The surface this binder covers is a patchwork of helices, loops and short stretches of strand on the cytochrome b5 heme-binding domain of human neudesin. The binder is a nanobody with three recognition loops, CDR1, CDR2 and CDR3. All structures and binding outcomes here are computed, and none has been measured.

Target sequence: VRLFTEEELARYGGEEEDQPIYLAVKGVVFDVTSGKEFYGRGAPYNALTGKDSTRGVAKMSLDPADLTHDTTGLTAKELEALDEVF

Starting nanobody: QVQLQESGGGLVQAGGSLRLSCAASGRDLILYNVGWYRQAPGKEREFVATIMLFDYTKYADSVKGRFTISRDNAKNTVYLQMNSLKPEDTAVYYCAAGPWLRGFLGPVREEFYAYWGQGTQVTVSS

Predicted complex (target, then binder):
Amino acid sequence: VRLFTEEELARYGGEEEDQPIYLAVKGVVFDVTSGKEFYGRGAPYNALTGKDSTRGVAKMSLDPADLTHDTTGLTAKELEALDEVF
Amino acid sequence: QVQLQESGGGLVQAGGSLRLSCAASGRDLILYNVGWYRQAPGKEREFVATIMLFDYTKYADSVKGRFTISRDNAKNTVYLQMNSLKPEDTAVYYCAAGPWLRGFLGPVREEFYAYWGQGTQVTVSS
Repeated sequence: VRLFTEEELARYGGEEEDQPIYLAVKGVVFDVTSGKEFYGRGAPYNALTGKDSTRGVAKMSLDPADLTHDTTGLTAKELEALDEVF
Repeated sequence: QVQLQESGGGLVQAGGSLRLSCAASGRDLILYNVGWYRQAPGKEREFVATIMLFDYTKYADSVKGRFTISRDNAKNTVYLQMNSLKPEDTAVYYCAAGPWLRGFLGPVREEFYAYWGQGTQVTVSS
């Protein structure tokens, strides 16, 4: 079992071309390297990478305030959306 | 669950235009990548176009500049505007939807689309 600290995960935010790209949702790490077109440096969804982006995924949001694991105040519909990821 | 229904197919002369619609029920399509695929008789189904979160789009090379994918979230509908149609565009066109996170691993791969419509026939005569 591989566990990532917040600092370790941050290394995989698509800044280095020769490193994998990871993001986490509800504490589960997804390897999105094959989706570099969308997750890599300068790509549309890069802001979600290198961190637990649970809130952003649930809210369909790239607002900097939503780039966090914090689920406080999420609606039932938004929480249901998280279940669609798994 | 998402149910998808295509419409707008038909017979058109080469050089003409058609607009296909993909109407969804059950869930809001804004949560999904939505793509169009087509299958001509005796051929494998092939990718045509997809629209993703924040309206980012991707097109097959064979349709770039001629086809435009768009969505209307208020009507929960995705459109494929097909211009400058050619006989080789003749096929059954399918709308497909998949959760946006899963689709980014391979947005042109059929296996990342969980829900499929029944298809609409487009026939382009010379």

Numbering is sequential along each chain and follows no antibody scheme. Each candidate makes changes to the parent, the best nanobody so far.

Problem: The starting nanobody has no reliable placement on the target, so its contacts are unknown. What happens when Tyr56Arg/Phe104Pro/Leu105Gly puts a charge in CDR2 and replaces two large hydrophobic residues in CDR3?

Solution: The combination is predicted to diminish binding and is dropped. Its placement is also uncertain, so contacts offer no explanation.

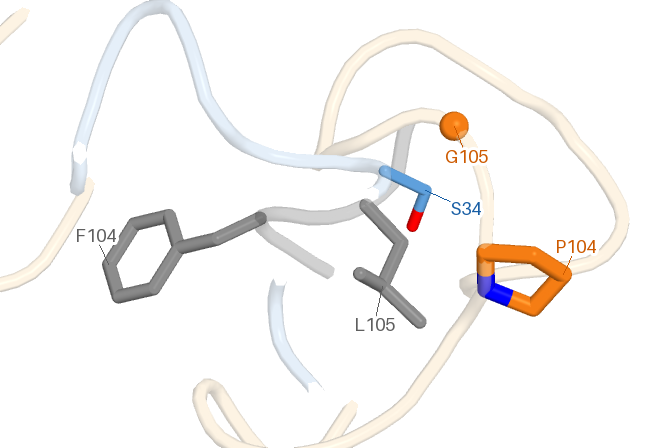
Phe104Pro/Leu105Gly near target Ser34, with the parent overlaid on the new pose, old side chains in gray, new ones in orange and target residues in blue. Throughout, dashed lines are the polar contacts of just the one model drawn; the text goes by what most predictions agree on, which may be fewer bonds.

Problem: Met52Tyr/Phe54Asp/Leu101Met adds one ring to CDR2, trades another for an acid, and puts a more flexible side chain in CDR3. How does it fare?

Solution: It is predicted to be harmful. No trustworthy pose emerges, and the blame cannot be assigned to one change.

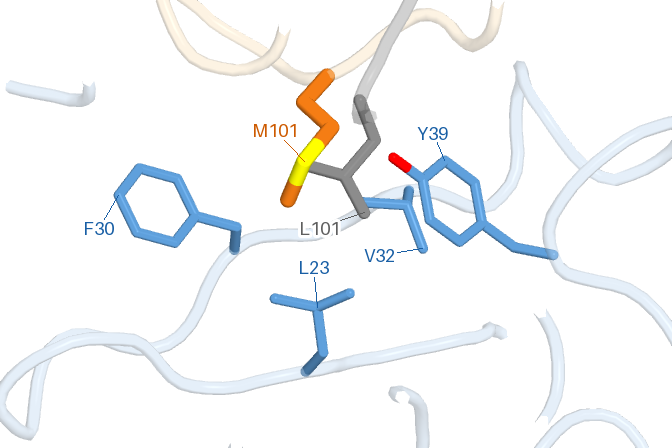
Leu101Met with target Leu23, Phe30, Val32 and Tyr39, the parent overlaid on the new pose.

Problem: What comes of making CDR3 more polar and less bulky with Pro99Asp/Phe104Val/Leu105Thr?

Solution: These changes are predicted to destabilize the complex. With the pose still unresolved, the cause is unclear.

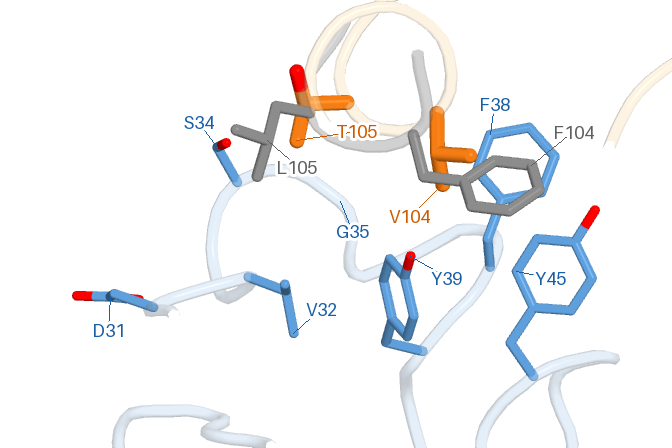
Phe104Val/Leu105Thr among target Val32, Ser34, Phe38, Tyr39 and Tyr45.

Problem: Leu31Ser/Met52Arg/Tyr56Val places a small polar residue in CDR1, and a positive charge and a short branched side chain in CDR2. What is the effect?

Solution: Predicted binding stays about level. The candidate has no dependable pose, and the parent stays.

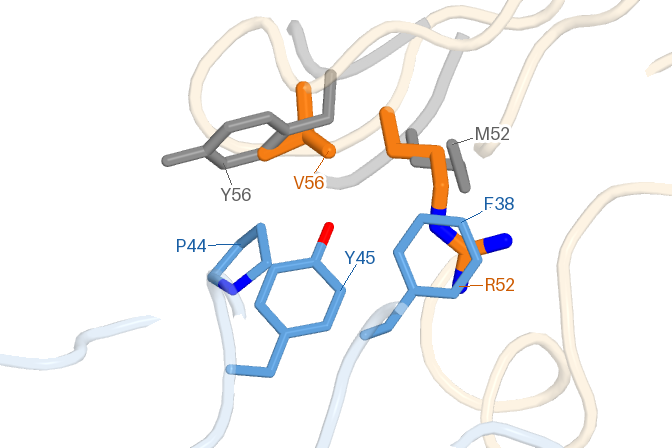
Met52Arg/Tyr56Val beside target Phe38, Pro44 and Tyr45.

Problem: What if Phe104Pro/Leu105Gly/Phe112Gly strips three large hydrophobic side chains from CDR3?

Solution: The set is predicted to be harmless but brings no gain, and it is not kept. Its contacts remain unknown.

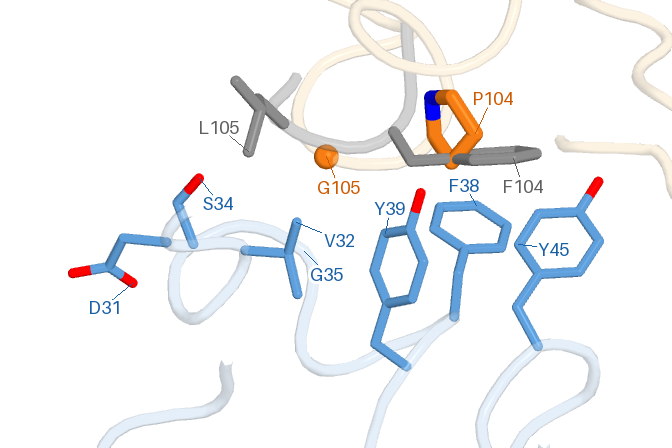
Phe104Pro/Leu105Gly among target Val32, Ser34, Phe38, Tyr39 and Tyr45.

Problem: Phe54Trp enlarges an aromatic side chain in CDR2. Does that matter?

Solution: The change is predicted to be neutral. Without a settled pose, this says little about the room available for the ring.

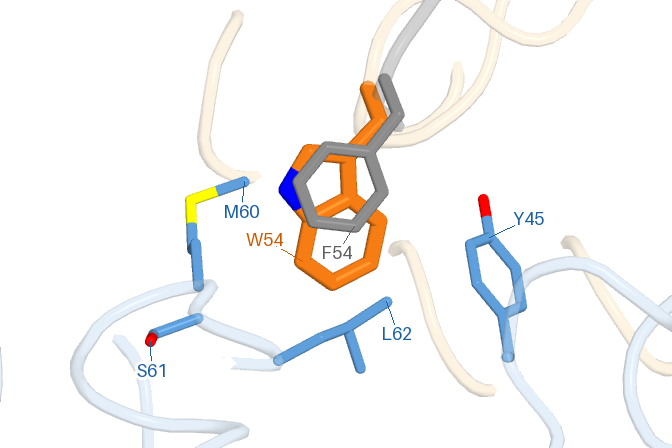
Phe54Trp with target Tyr45, Met60, Ser61 and Leu62.

Problem: How does the nanobody respond to Phe104Pro/Leu105Gly/Val108Asp, which gives CDR3 a rigid residue, a flexible one and an acid?

Solution: Modelled binding hardly moves, and the placement remains in doubt. The starting nanobody is still the parent.

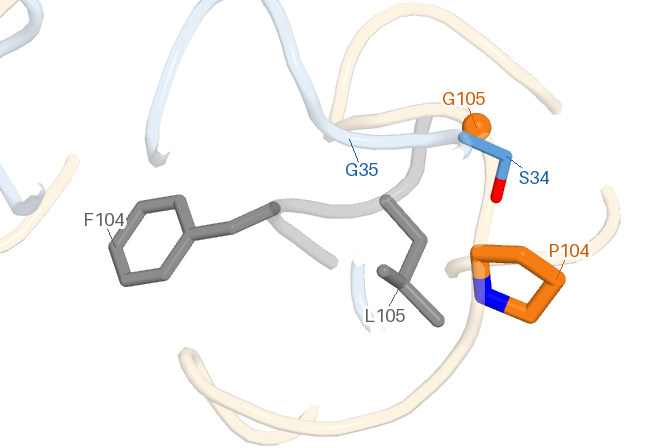
Phe104Pro/Leu105Gly near target Ser34 and Gly35, the parent overlaid on the new pose.

Problem: What does Leu105Thr do alone, exchanging a CDR3 leucine for a shorter side chain with a hydroxyl?

Solution: It is predicted to make little difference and is set aside. No credible pose shows whether the hydroxyl finds a partner.

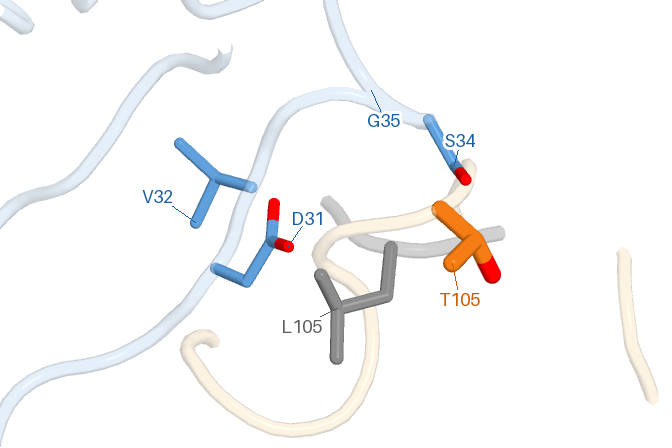
Leu105Thr beside target Asp31, Val32, Ser34 and Gly35.

Problem: Gly106His puts an imidazole ring where CDR3 has no side chain. What follows?

Solution: The change is predicted to stabilize the complex, and this candidate becomes the parent. The nanobody now has a pose clear enough to read, yet His106 makes no lasting contact with the target, so its contacts do not explain the gain. Replacing a flexible glycine may narrow the range of shapes the loop adopts.

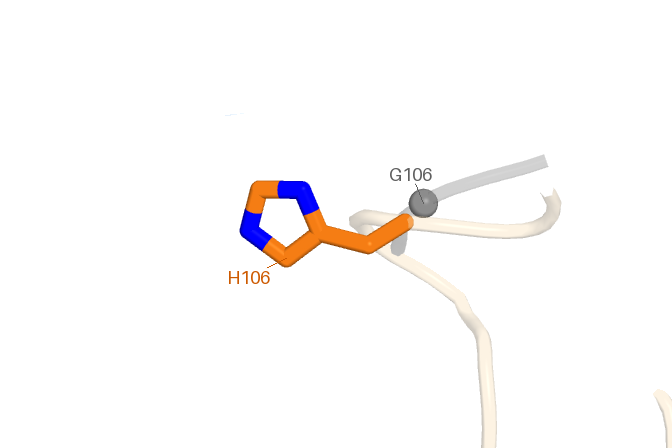
Gly106His, with no target residue near enough to be drawn.

Problem: In this parent, Asp28 of CDR1 forms a salt bridge with target Lys77, Tyr56 rests on target Phe38 and Pro44, and Phe104 lies against target Phe30 and Val32. What does Asp28Ser/Tyr56Arg/Phe104Pro do?

Solution: The modelled interface deteriorates, and the candidate is discarded. It can no longer be placed reliably. Losing the salt bridge or the tyrosine's packing could contribute, but this candidate does not separate the three changes.

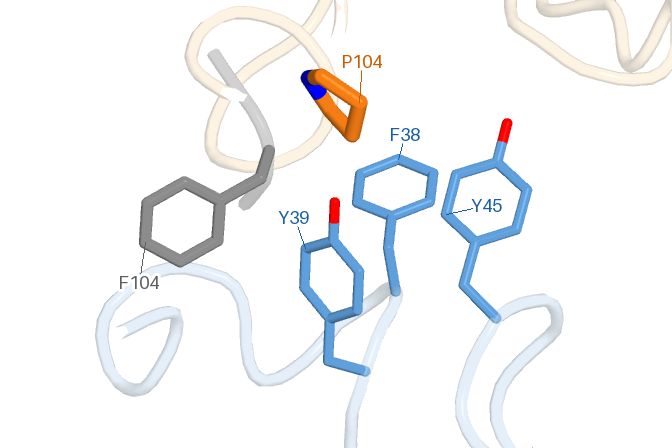
Phe104Pro with target Phe38, Tyr39 and Tyr45, the parent overlaid on the new pose.

Problem: Tyr32 of CDR1 leans on target Glu84 and hydrogen-bonds to it. How does a positive charge fare here, in Tyr32Lys?

Solution: Predicted binding is essentially unchanged, so the tyrosine stays. The pose shifts, and Lys32 lies against target Met60 instead of pairing with the glutamate. Binder Leu29 now reaches target Glu84, and binder Met52 and Phe104 meet target Tyr45. Meanwhile binder Asp28 loses its salt bridge, and binder Leu31 and Phe54 leave target Ala81 and Tyr45, respectively. The gains and losses appear to cancel.

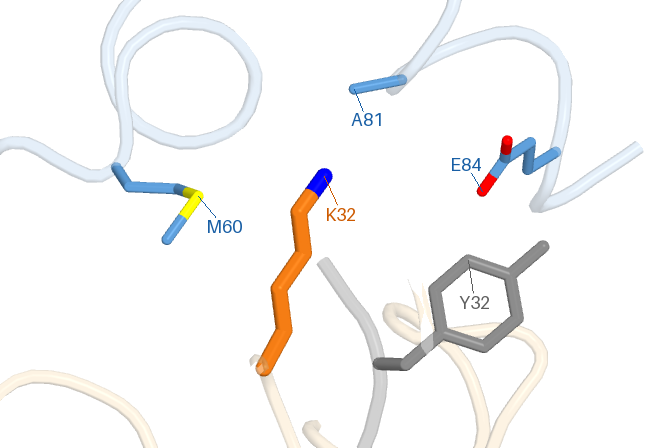
Tyr32Lys with target Met60, Ala81 and Glu84.

Problem: Tyr56Gly/Phe104Pro/Leu105Phe removes the ring touching target Phe38 and Pro44, replaces the one touching target Phe30 and Val32, and enlarges a leucine that also meets that valine. What is the result?

Solution: Together the changes are predicted to be harmful, and the pose becomes uncertain. Glycine at binder position 56 has no side chain to cover the target, which is one possible cause.

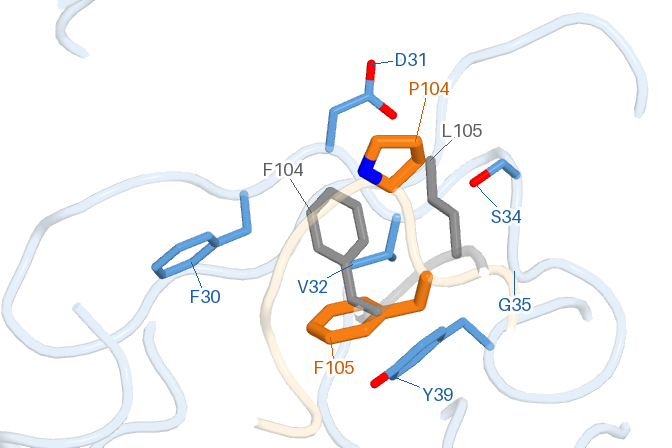
Phe104Pro/Leu105Phe among target Phe30, Val32, Ser34 and Tyr39.

Problem: Trp100 of CDR3 sits against target Tyr39, Tyr45, Leu48 and Val57. What happens with Trp100Thr?

Solution: This is predicted to diminish binding sharply, and no reliable pose survives. A small, polar threonine probably cannot fill the hydrophobic space that the indole occupies.

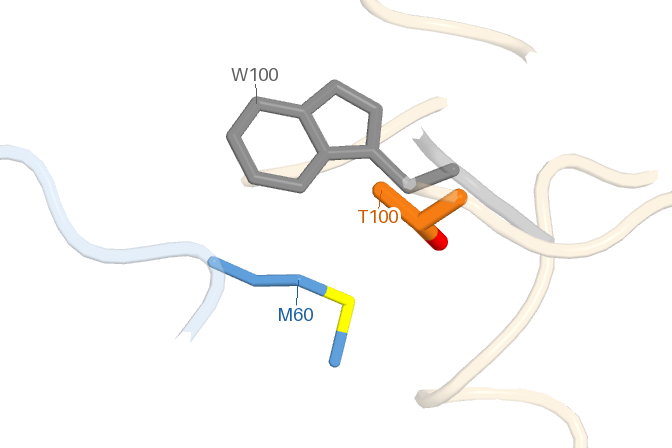
Trp100Thr near target Met60, the parent overlaid on the new pose.

Problem: What happens when Trp100Phe offers those same target residues a single ring?

Solution: The swap is predicted to be harmless, though the parent keeps its tryptophan. Phe100 holds on to target Tyr39 and Tyr45 but not Leu48 or Val57. Binder Arg27 gains contact with target Glu80, and binder Arg102 hydrogen-bonds to the backbone of target Val85 and Phe86. Given the threonine result, a sizeable hydrophobic ring seems to be what matters, with the new contacts perhaps offsetting the shorter reach.

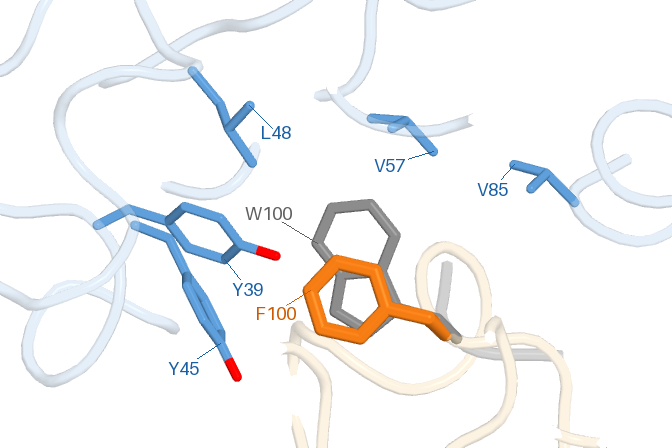
Trp100Phe among target Tyr39, Tyr45, Leu48, Val57 and Val85.

Problem: Phe104 of CDR3 touches target Phe30 and Val32. What does Phe104Pro do by itself?

Solution: It is predicted to boost binding greatly and is carried into a new parent. Pro104 nestles against target Phe38, Tyr39 and Tyr45. Binder Tyr56 and Pro99 gain contact with target Tyr45 and Phe86, respectively, and the backbone of binder Leu101 hydrogen-bonds to target Tyr39. Binder Trp100, Leu101 and Pro107 let go of target Tyr45, Val25 and Phe38, in that order.

Proline stacks well on aromatic rings and restricts the backbone, which may seat the loop better. The benefit seems to depend on context, since every earlier candidate with this proline carries other changes, and some also lack His106.

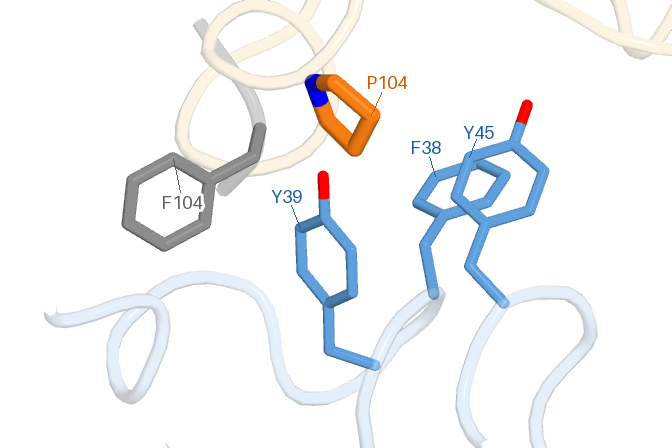
Phe104Pro with target Phe38, Tyr39 and Tyr45, the parent overlaid on the new pose.

Problem: Binder Tyr56 now covers target Phe38, Pro44 and Tyr45, binder Leu105 meets target Val32, Tyr39 and Phe86, and binder Val108 has no persistent partner on the target. How does Tyr56Val/Leu105Thr/Val108Asp fare?

Solution: The modelled interface improves, and all three changes are kept. Val56 touches the same residues as the tyrosine. Thr105 lies along target Val32, Ser34 and Gly35 and hydrogen-bonds to the serine, while Asp108 makes no stable contact. In CDR1, Arg27 and Tyr32 gain packing against target Glu84, as does Leu31 against target Val85. Binder Pro99 leaves target Glu84, and the hydrogen bonds from binder Arg27 and Leu101 to target Glu80 and Tyr39, respectively, disappear.

The threonine's hydrogen bond is a plausible contributor, but no change is isolated here, and Leu105Thr alone is neutral in the starting nanobody.

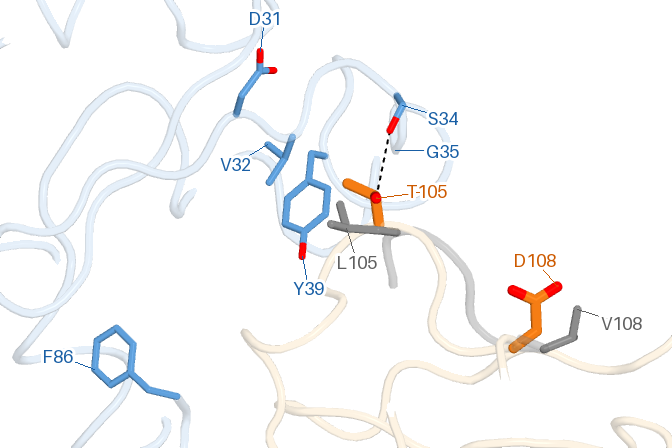
Leu105Thr/Val108Asp with target Val32, Ser34, Gly35, Tyr39 and Phe86.

Problem: Phe54 of CDR2 contacts target Tyr45, Leu48, Met60, Ser61 and Leu62. What is the effect of Phe54Gly?

Solution: The change is predicted to destabilize the complex severely and is rejected. Gly54 has no lasting hold on the target. Binder Ile30 and Leu31 both leave target Met60, and the leucine also leaves target Val85. Binder Pro99, Trp100 and Leu101 pick up target Glu84, Met60 and Leu23, respectively, but this apparently cannot replace a ring that bridges several parts of the surface.

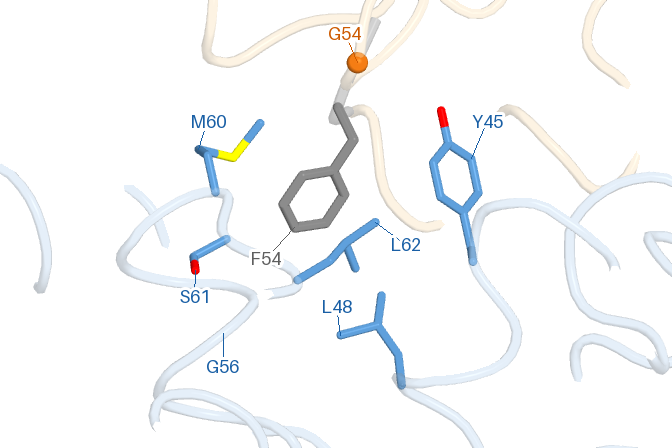
Phe54Gly among target Tyr45, Leu48, Gly56, Met60, Ser61 and Leu62.

The best design overall carries Tyr56Val/Phe104Pro/Leu105Thr/Gly106His/Val108Asp. It is predicted to bind far better than the starting nanobody, and its interface is modelled with confidence.

Final sequence: QVQLQESGGGLVQAGGSLRLSCAASGRDLILYNVGWYRQAPGKEREFVATIMLFDVTKYADSVKGRFTISRDNAKNTVYLQMNSLKPEDTAVYYCAAGPWLRGPTHPDREEFYAYWGQGTQVTVSS

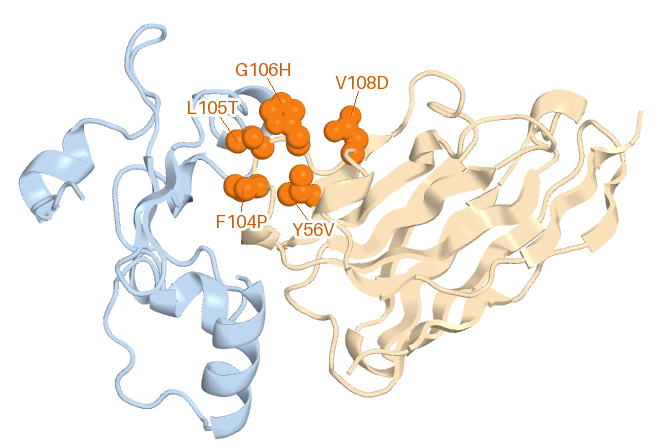
The whole final complex, with the target in pale blue, the binder in pale orange and the side chains that differ from the start as orange spheres.

Against this target, the predictions favor a hydrophobic core with polar contacts around it. They call for an aromatic ring at binder position 54, between target Tyr45, Leu48 and the loop from Met60 to Leu62, and for tryptophan or phenylalanine at binder position 100. In CDR3 they favor proline at 104, beside target Val32 and Tyr39, together with histidine at 106. Valine at binder position 56 over target Phe38, Pro44 and Tyr45, threonine at 105 next to target Ser34, and aspartate at 108 are favored as a set.

Other contacts appear in the final model without having been tested singly. Binder Trp100 and Leu101 form backbone hydrogen bonds with target Val85, and binder Leu31 and Leu101 add hydrophobic packing around it. Binder Arg27, Asp28 and Lys58 form salt bridges with target Glu84, Lys77 and Glu37, respectively.

The predictions most clearly disfavor shrinking the binder's rings at 54 and 100 to small residues. More tentatively, they argue against arginine or glycine at binder position 56, which appear only in combinations predicted to be harmful.